# Substitutions in a nanobody against a *Phytophthora fragariae* protein

The target is the reverse transcriptase RNase H-like domain-containing protein of *Phytophthora fragariae*.

Target sequence, possibly a single domain: MLKQFDANRESVVIVYASDWAISGVLTQAHDEVYMPVKFTSRTLKPNELNYDIVEKEILALLRVLNECYTMLAGRSVRVLTRHTTLAWLFRSKGLQGRLSQWAASLSPWNLEICRSMKGEEELLGALAASITPRAFVDAALD

Starting nanobody, numbered sequentially along the chain: QVQLQESGGGLVQPGGSLRLSCAASGTTNPLLLMGWYRQAPGKERELVASIIINGTTKYAESVEGRFTISRDNVKNTLYLQMNSLKPEDTAMYYCRDIVYDSWGQGTQVTVSS

Structure prediction before any mutation:
């Protein structure tokens, strides 16, 4: 069940990517549980199928931010991904092509990015699965 | 912005028990993924146990069956019950918010006969 957006609640965006689809969910804390507010997904375009899984996660994040712009603009947003690439993207210098364009598109946002240690991708995946409603995940993958 | 403070460390004999606590402040929301890490002298910091907001736990093989991680989401407090302690459990123990890479200052656990 989707909750109404509440400007006084912390916002956590969770993104997920597969070889052929991207998805994201905006969640907010209600008492002791993070509840979904908005879900979005799409299949990847032909030119996107060969992107690295990391690049696909960036696409998912951009999609959630764009679709939730009026809710999230100007606010601090926590971002969960399976990979630490967003931290890498923002630290990197000399980015080229689409990575440079994506970094520029993300720069106005106030994002709190996951900084996990190497080998913690499984833990982050398990977290994402635990707070994303299964019905939304299943529907996105269909 | 989350501040973490560990407590409960100390000196204990082999076979003894300790309970570590980690208090989180700077937020009113439950933390999503928390863990206890340890670092022995001359070694790299390693994950001991982790717990997801839904209560699901994971343990390092070396401590499974002896340590229990738990959390109180209302108090934003993380616990590590350590039983059947061995000298090789001697280390500085750290609490961490894994998602946002926030660390406590650590609490020393020394297991010595």
């Amino acid at each position: 069940m989707l909750k109404q957006f509440d400007a006084n609640r912390e916002s956590v965006v969770i993104v997920y990517a597969s070889d052929w689809a991207i998805s994201g969910v905006l969640t907010q804390a209600h008492d002791e549980v993070y509840m979904p507010v908005k879900f979005t997904s799409r299949t990847l375009k032909p030119n996107e199928l060969n992107y690295d899984i990391v690049e696909k996660e960036i696409l998912a994040l951009l999609r959630v931010l764009n679709e939730c712009y009026t809710m999230l603009a100007g606010r601090s947003v926590r971002v969960l991904t399976r990979h630490t690439t967003l931290a890498w993207l923002f630290r990197s210098k000399g980015l080229q092509g689409r990575l440079s364009q994506w970094a520029a598109s993300l720069s106005p946002w106030n994002l709190e990015i996951c900084r996990s240690m190497k080998g913690e991708e499984e833990l982050l995946g398990a977290l994402a699965a635990s707070i994303t409603p299964r019905a939304f995940v299943d529907a996105a993958l269909d | 912005q989350v501040q973490l403070q560990e407590s409960g460390g100390g000196l204990v004999q082999p076979g003894g028990s300790l309970r570590l606590s980690c208090a989180a402040s700077g937020t009113t929301n439950p933390l999503l993924l928390m863990g206890w890490y340890r670092q022995a002298p001359g070694k790299e910091r390693e994950l001991v146990a982790s717990i997801i907001i839904n209560g699901t736990t994971k343990y390092a093989e070396s401590v499974e069956g002896r340590f229990t991680i738990s959390r109180d989401n209302v108090k934003n407090t993380l616990y590590l019950q350590m039983n059947s302690l061995k000298p090789e459990d001697t280390a500085m123990y750290y609490c961490r918010d894994i998602v946002y890479d926030s660390w406590g200052q650590g609490t020393q656990v020394t297991v010595s006969s």

All structures and binding effects described here are inferred by computation, not measured.

## L32D, I98L, V99E and Y100L

Next to the starting design, the L32D/I98L/V99E/Y100L variant is predicted to bind the target worse. It puts acidic side chains at hydrophobic positions in CDR1 and CDR3, two of the nanobody's binding loops. Neither design has a reliable modelled placement on the target, so contacts cannot explain the difference.

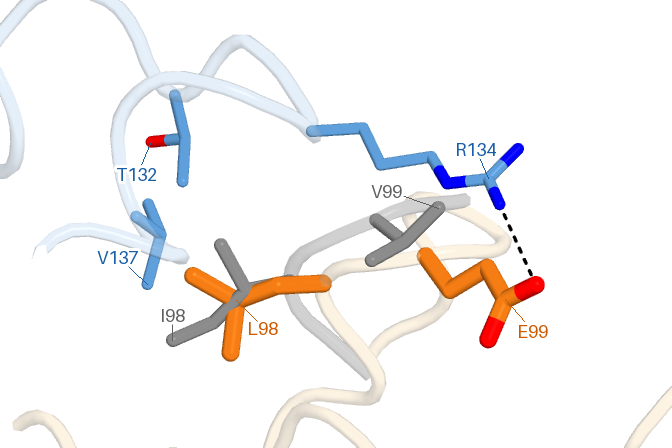
V99E and I98L near target Thr132, Arg134 and Val137, with the old binder overlaid on the new pose, old side chains gray, new ones orange and target residues blue. Each close-up shows one of several predicted models, with close polar atoms joined by dashes; the text counts only contacts that most of the models share.

## N29Y, P30L, N54A and I98V

The binder bearing N29Y, P30L, N54A and I98V is expected to stick to the target less well than the starting design. CDR1 gains an aromatic ring and loses a rigid proline, while side chains shrink in CDR2 and CDR3. The binding geometry remains uncertain, as does the cause.

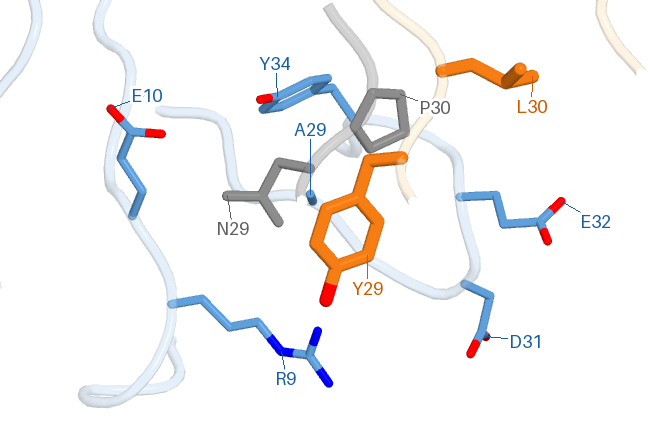
N29Y and P30L with target Glu10, Ala29, Glu32 and Tyr34.

## N54A, I98Q, Y100Q and D101Q

With N54A, I98Q, Y100Q and D101Q, the binder is predicted to engage the target less tightly than the starting design does. Neutral, polar glutamines replace branched, aromatic and acidic side chains in CDR3, but no dependable interface emerges.

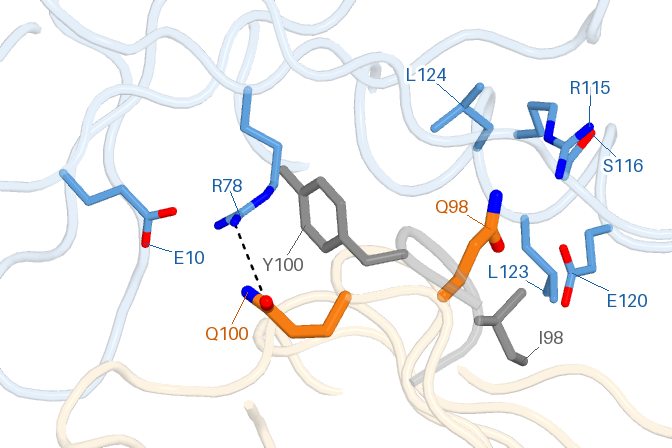
Y100Q and I98Q with target Glu10, Arg78, Arg115 and Glu120.

## Y100L and D101W

Against the target, the Y100L/D101W variant performs worse in the predictions than the starting design. Removing a hydroxyl and a charge makes CDR3 more hydrophobic, yet the nanobody still finds no convincing site.

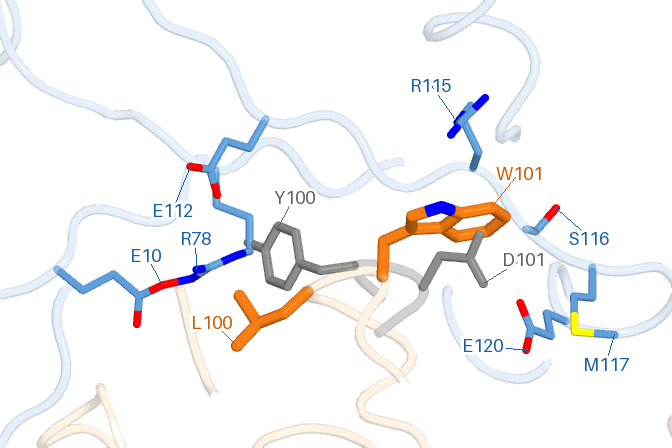
D101W and Y100L with target Glu10, Arg78, Arg115 and Met117.

## L32P, I53T, I98E and D101S

If L32P, I53T, I98E and D101S go ahead, the starting design is expected to remain the better binder. Proline constrains the CDR1 backbone, and polar groups replace isoleucines in CDR2 and CDR3. No trustworthy contacts are available to interpret, and the starting design stays the best design so far.

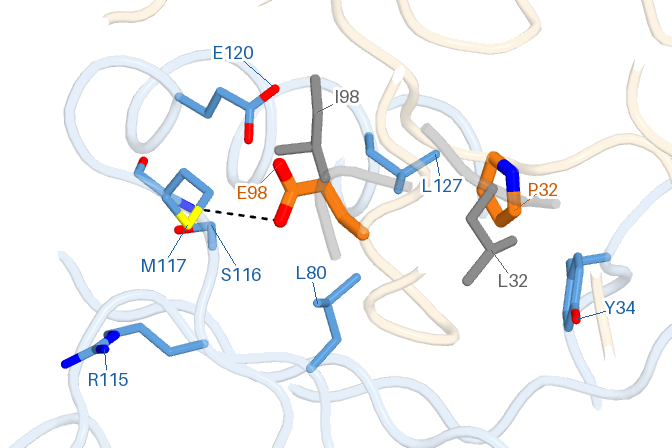
L32P and I98E with target Tyr34, Leu80, Arg115 and Leu127.

## N29K and L33W

N29K and L33W together appear highly beneficial to predicted binding. A well-defined complex now forms in the model. In CDR1, Lys29 makes a salt bridge with target Glu10 and rests against target Ala29. The binder's Trp33 lies against Ser116 and Glu120 in a target loop, and against Leu123, Leu124 and Leu127 on the following helix.

Tryptophan's broad ring can cover more of this leucine-rich surface than leucine could, which plausibly anchors the nanobody. The lysine's charge pairing may also help, and this candidate cannot separate the two effects. Both substitutions carry forward.

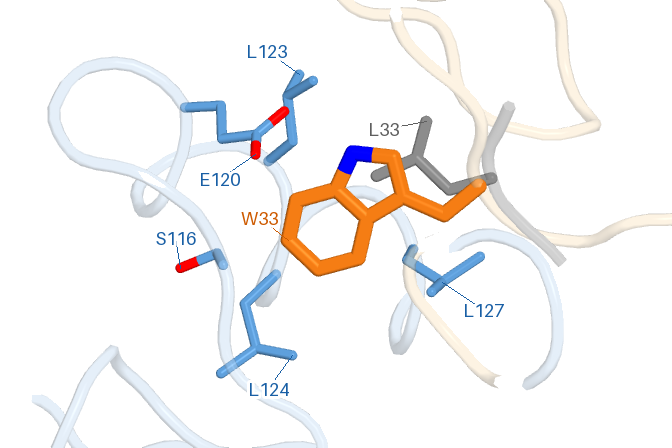
L33W with target Ser116, Glu120, Leu123, Leu124 and Leu127.

## P30F, S50L, R96S and V99I

Next to the best design so far, the P30F/S50L/R96S/V99I variant is predicted to bind far worse. Before the change, the binder's Pro30 meets target Glu32 and Tyr34, and its Val99 meets target Arg78 and Leu80. Ser50 in CDR2 hydrogen-bonds to target Glu120, and Arg96 in CDR3 to the backbone of target Arg115.

Leucine's side chain cannot hydrogen-bond, and serine lacks arginine's reach. Losing these polar links may be why the complex becomes ill-defined, although the other substitutions could contribute.

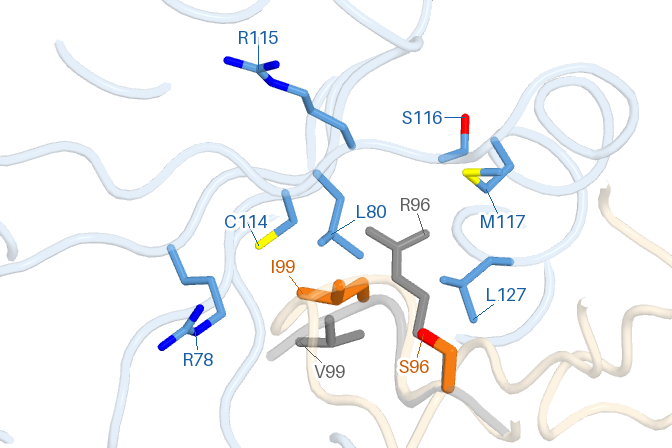
V99I and R96S, overlaid on the earlier pose, with target Arg78, Leu80 and Arg115.

## I53V and V99W

The binder bearing I53V and V99W is expected to stick to the target far less well than the best design so far. Its former Ile53, in CDR2, only grazes target Leu127 and Ser130. Its former Val99 lies against target Arg78 and Leu80, with a backbone hydrogen bond to that arginine. The candidate has no reliable placement, so the contacts cannot show whether trimming one side chain, enlarging the other or combining them is responsible.

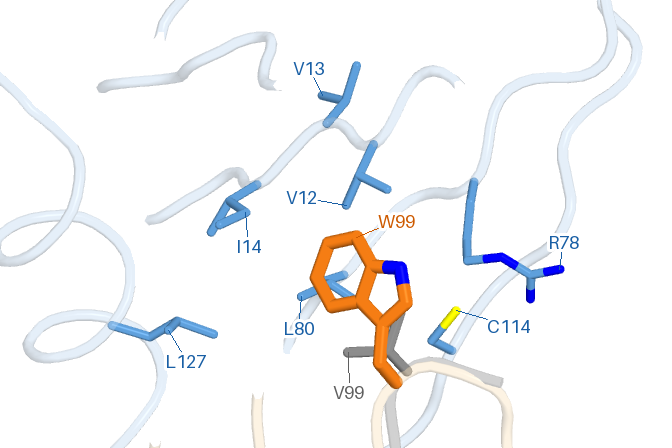
V99W, overlaid on the earlier pose, with target Val12, Arg78, Leu80 and Leu127.

## K29R and L32S

With K29R and L32S, the binder is predicted to engage the target far less tightly than the best design so far does, and its position becomes uncertain. Arginine keeps the charge with which Lys29 pairs with target Glu10, though in a different shape. Serine gives up the nonpolar bulk that Leu32 sets against target Tyr34 and Leu127. That is the larger chemical change and a plausible cause, but it is not tested alone.

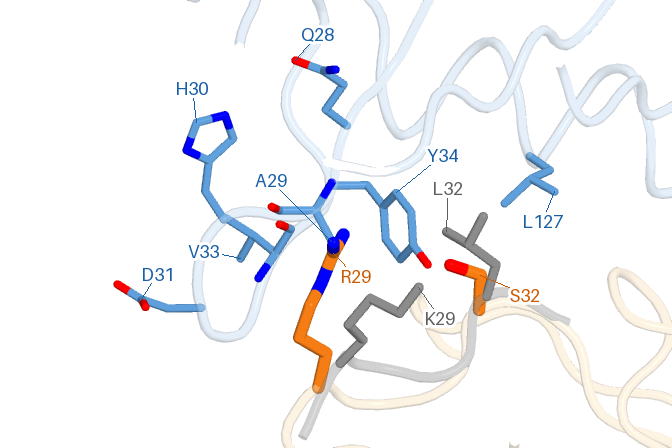
K29R and L32S, overlaid on the earlier pose, with target Ala29, Asp31, Tyr34 and Leu127.

## N54A, T56I, I98V and V99W

Against the target, the N54A/T56I/I98V/V99W variant performs better in the predictions than the best design so far. The binder's Trp99 keeps valine's contacts with target Arg78 and Leu80, including the backbone hydrogen bond. It also reaches target Val12, Cys114, Leu127 and Ile131 and hydrogen-bonds to target Glu10. A large ring with a polar NH suits this mostly nonpolar patch between strands and helix.

In CDR2, Ile56 replaces threonine with a fully hydrophobic neighbor for target Leu123, while Ala54 has less contact with target Ser130 than asparagine does. Val98 in CDR3 remains marginal. Elsewhere, the binder's Trp33 gains target Cys114 and its Trp103 gains target Met117, but its Leu32 loses target Leu127 and its Lys29 no longer pairs with target Glu10.

Trp99 is a tempting explanation, yet the same substitution fares badly alongside I53V, so any benefit seems to depend on its companions. All four substitutions carry forward.

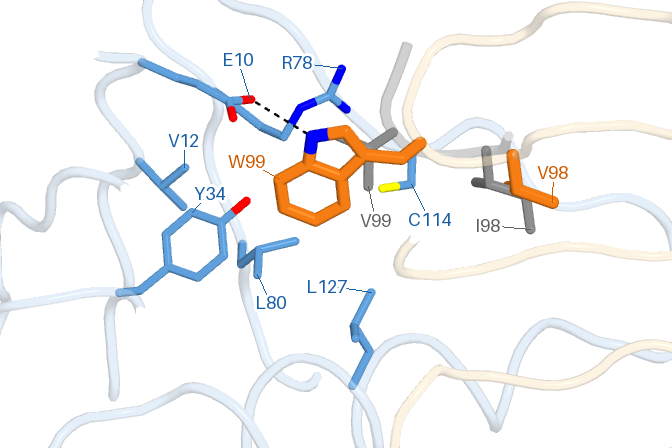
V99W and I98V with target Glu10, Val12, Arg78, Leu80, Cys114 and Leu127.

## W33L and W99V

If W33L and W99V go ahead, the best design so far is expected to remain much the better binder. These reversions remove the rings that cover the target's helical leucines and the patch around its Val12 and Leu80, and the defined complex disappears. Val99 supports a defined complex in earlier circumstances, with Trp33 present, which suggests that position 33 matters particularly. This candidate still tests only the pair.

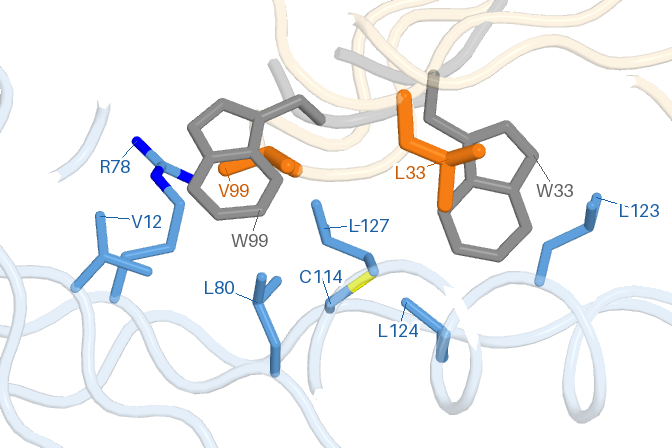
W99V and W33L with target Val12, Leu80, Leu123, Leu124 and Leu127.

## P30L and I53F

P30L and I53F together appear strongly detrimental to predicted binding, leaving no credible docking arrangement. In the best design so far, Pro30 rests on target Glu32 and Ile53 just brushes target Leu127. Such modest contacts do not readily explain the loss. Proline may help shape CDR1, or position 53 may need isoleucine's particular shape, since both smaller and larger replacements occur in poorer candidates.

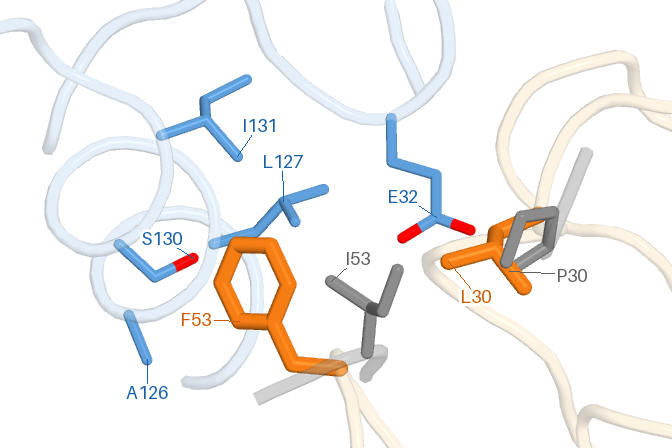
I53F and P30L, overlaid on the earlier pose, with target Glu32, Leu127 and Ser130.

## K29L and L32F

Next to the best design so far, the K29L/L32F variant is predicted to bind far worse, with no settled position on the target. The outgoing Lys29 only skims target Ala29 and Asp31, while Leu32 sits against target Tyr34. Removing a positive charge near acidic target residues could be costly. Alternatively, a rigid phenyl ring may fit poorly where leucine sits.

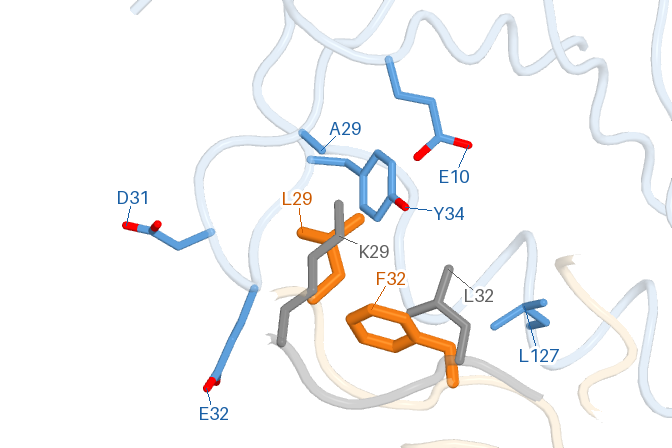
L32F and K29L, overlaid on the earlier pose, with target Glu10, Asp31 and Tyr34.

## L32M and S50N

The binder bearing L32M and S50N is expected to stick to the target far less well than the best design so far. Here the complex stays well defined. The binder's Met32 keeps target Tyr34 and adds target Ile131, and its Lys29 regains the salt bridge to target Glu10.

However, Asn50 meets target Leu123 and loses serine's hydrogen bond to target Glu120. The binder's Leu47 also leaves that glutamate, and its Trp33 leaves target Cys114 and Ser116. One inference is that gains at the edge cannot repay disruption around target Glu120, though neither substitution is isolated.

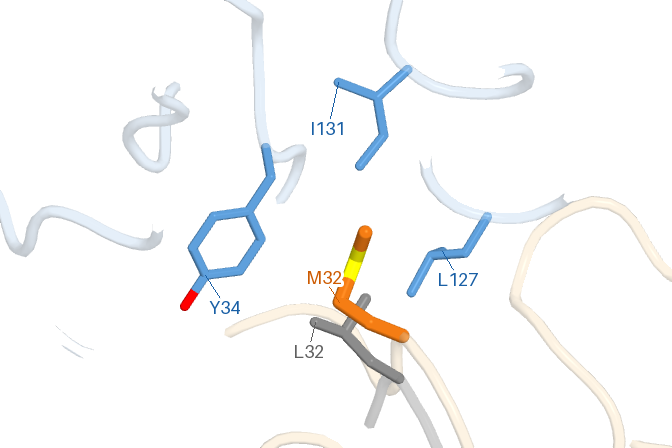
L32M with target Tyr34, Leu127 and Ile131.

## P30R, I51G, I52T and Y100N

With P30R, I51G, I52T and Y100N, the binder is predicted to engage the target far less tightly than the best design so far does, and cannot be placed reliably. In CDR2, threonine shrinks the nonpolar surface that Ile52 offers target Leu123, Ala126 and Leu127, while glycine at 51 may loosen the backbone. The binder also loses Pro30, beside target Glu32, and Tyr100, which hydrogen-bonds to target Glu10. Any of these could contribute.

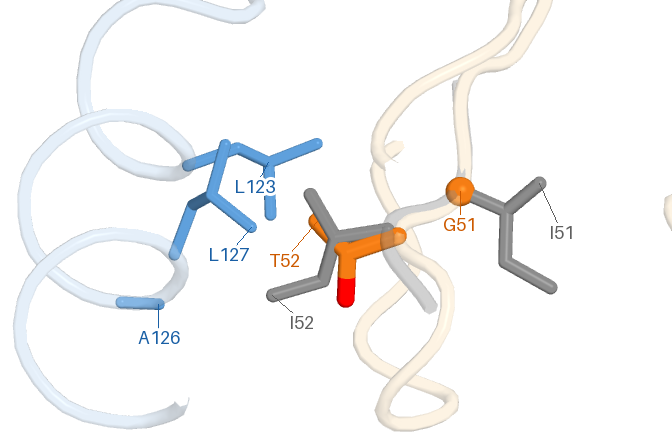
I52T and I51G, overlaid on the earlier pose, with target Leu123, Ala126 and Leu127.

## K29I, I53L, R96D and Y100T

Against the target, the K29I/I53L/R96D/Y100T variant performs far worse in the predictions than the best design so far, and its interface is unresolved. The binder's Arg96 had both a hydrogen bond to the backbone of target Arg115 and a salt bridge to target Glu120, which aspartate would probably repel. Threonine may also be too short to replace Tyr100's hydrogen bond to target Glu10. The binder's Lys29 and Ile53 make only light contacts, but their replacement cannot be ruled out as a cause.

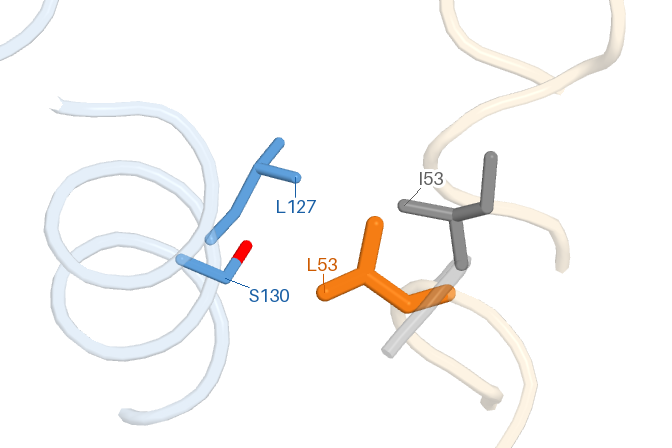
I53L, overlaid on the earlier pose, with target Leu127 and Ser130.

## What the target wants from a binder

The best design overall carries N29K, L33W, N54A, T56I, I98V and V99W. It has a confidently modelled interface and is predicted to bind far better than the starting nanobody.

Final sequence: QVQLQESGGGLVQPGGSLRLSCAASGTTKPLLWMGWYRQAPGKERELVASIIIAGITKYAESVEGRFTISRDNVKNTLYLQMNSLKPEDTAMYYCRDVWYDSWGQGTQVTVSS

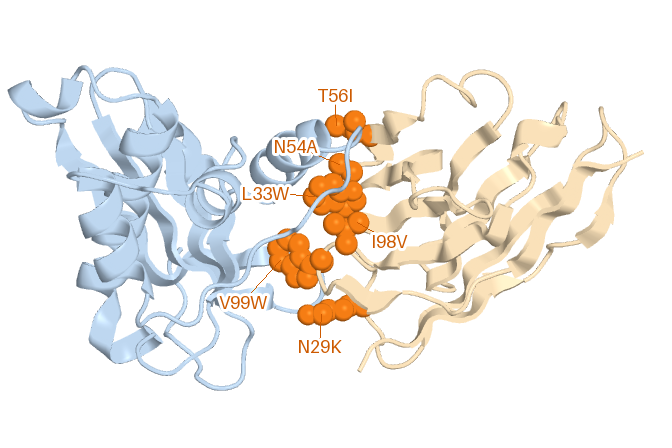
The whole final complex, with the target pale blue, the binder pale orange and side chains that differ from the start as orange spheres.

The predictions favor large aromatic side chains at binder positions 33 and 99. Trp33 covers the target's helical leucines, and Trp99, in the right company, spans from that helix to the strands. The binder's Ile52 and Ile56 extend the hydrophobic cover along the helix, while its Pro30 and Leu32 meet target Glu32 and Tyr34.

They also favor polar partners for the target's glutamates. Target Glu120 pairs with the binder's small Ser50, positive Arg96 and framework Tyr37, while target Glu10 hydrogen-bonds with Trp99 and Tyr100. The binder's Leu47, Lys58 and Trp103 complete the contact along the target stretch from Met117 to Leu123.

The predictions disfavor shrinking both tryptophans, enlarging Ser50, removing Arg96's charge, and making binder positions 32 or 52 polar. Even the binder's lightly engaged Lys29 and Ile53 seem best retained. Because every candidate combines substitutions, these preferences for individual positions remain inferences.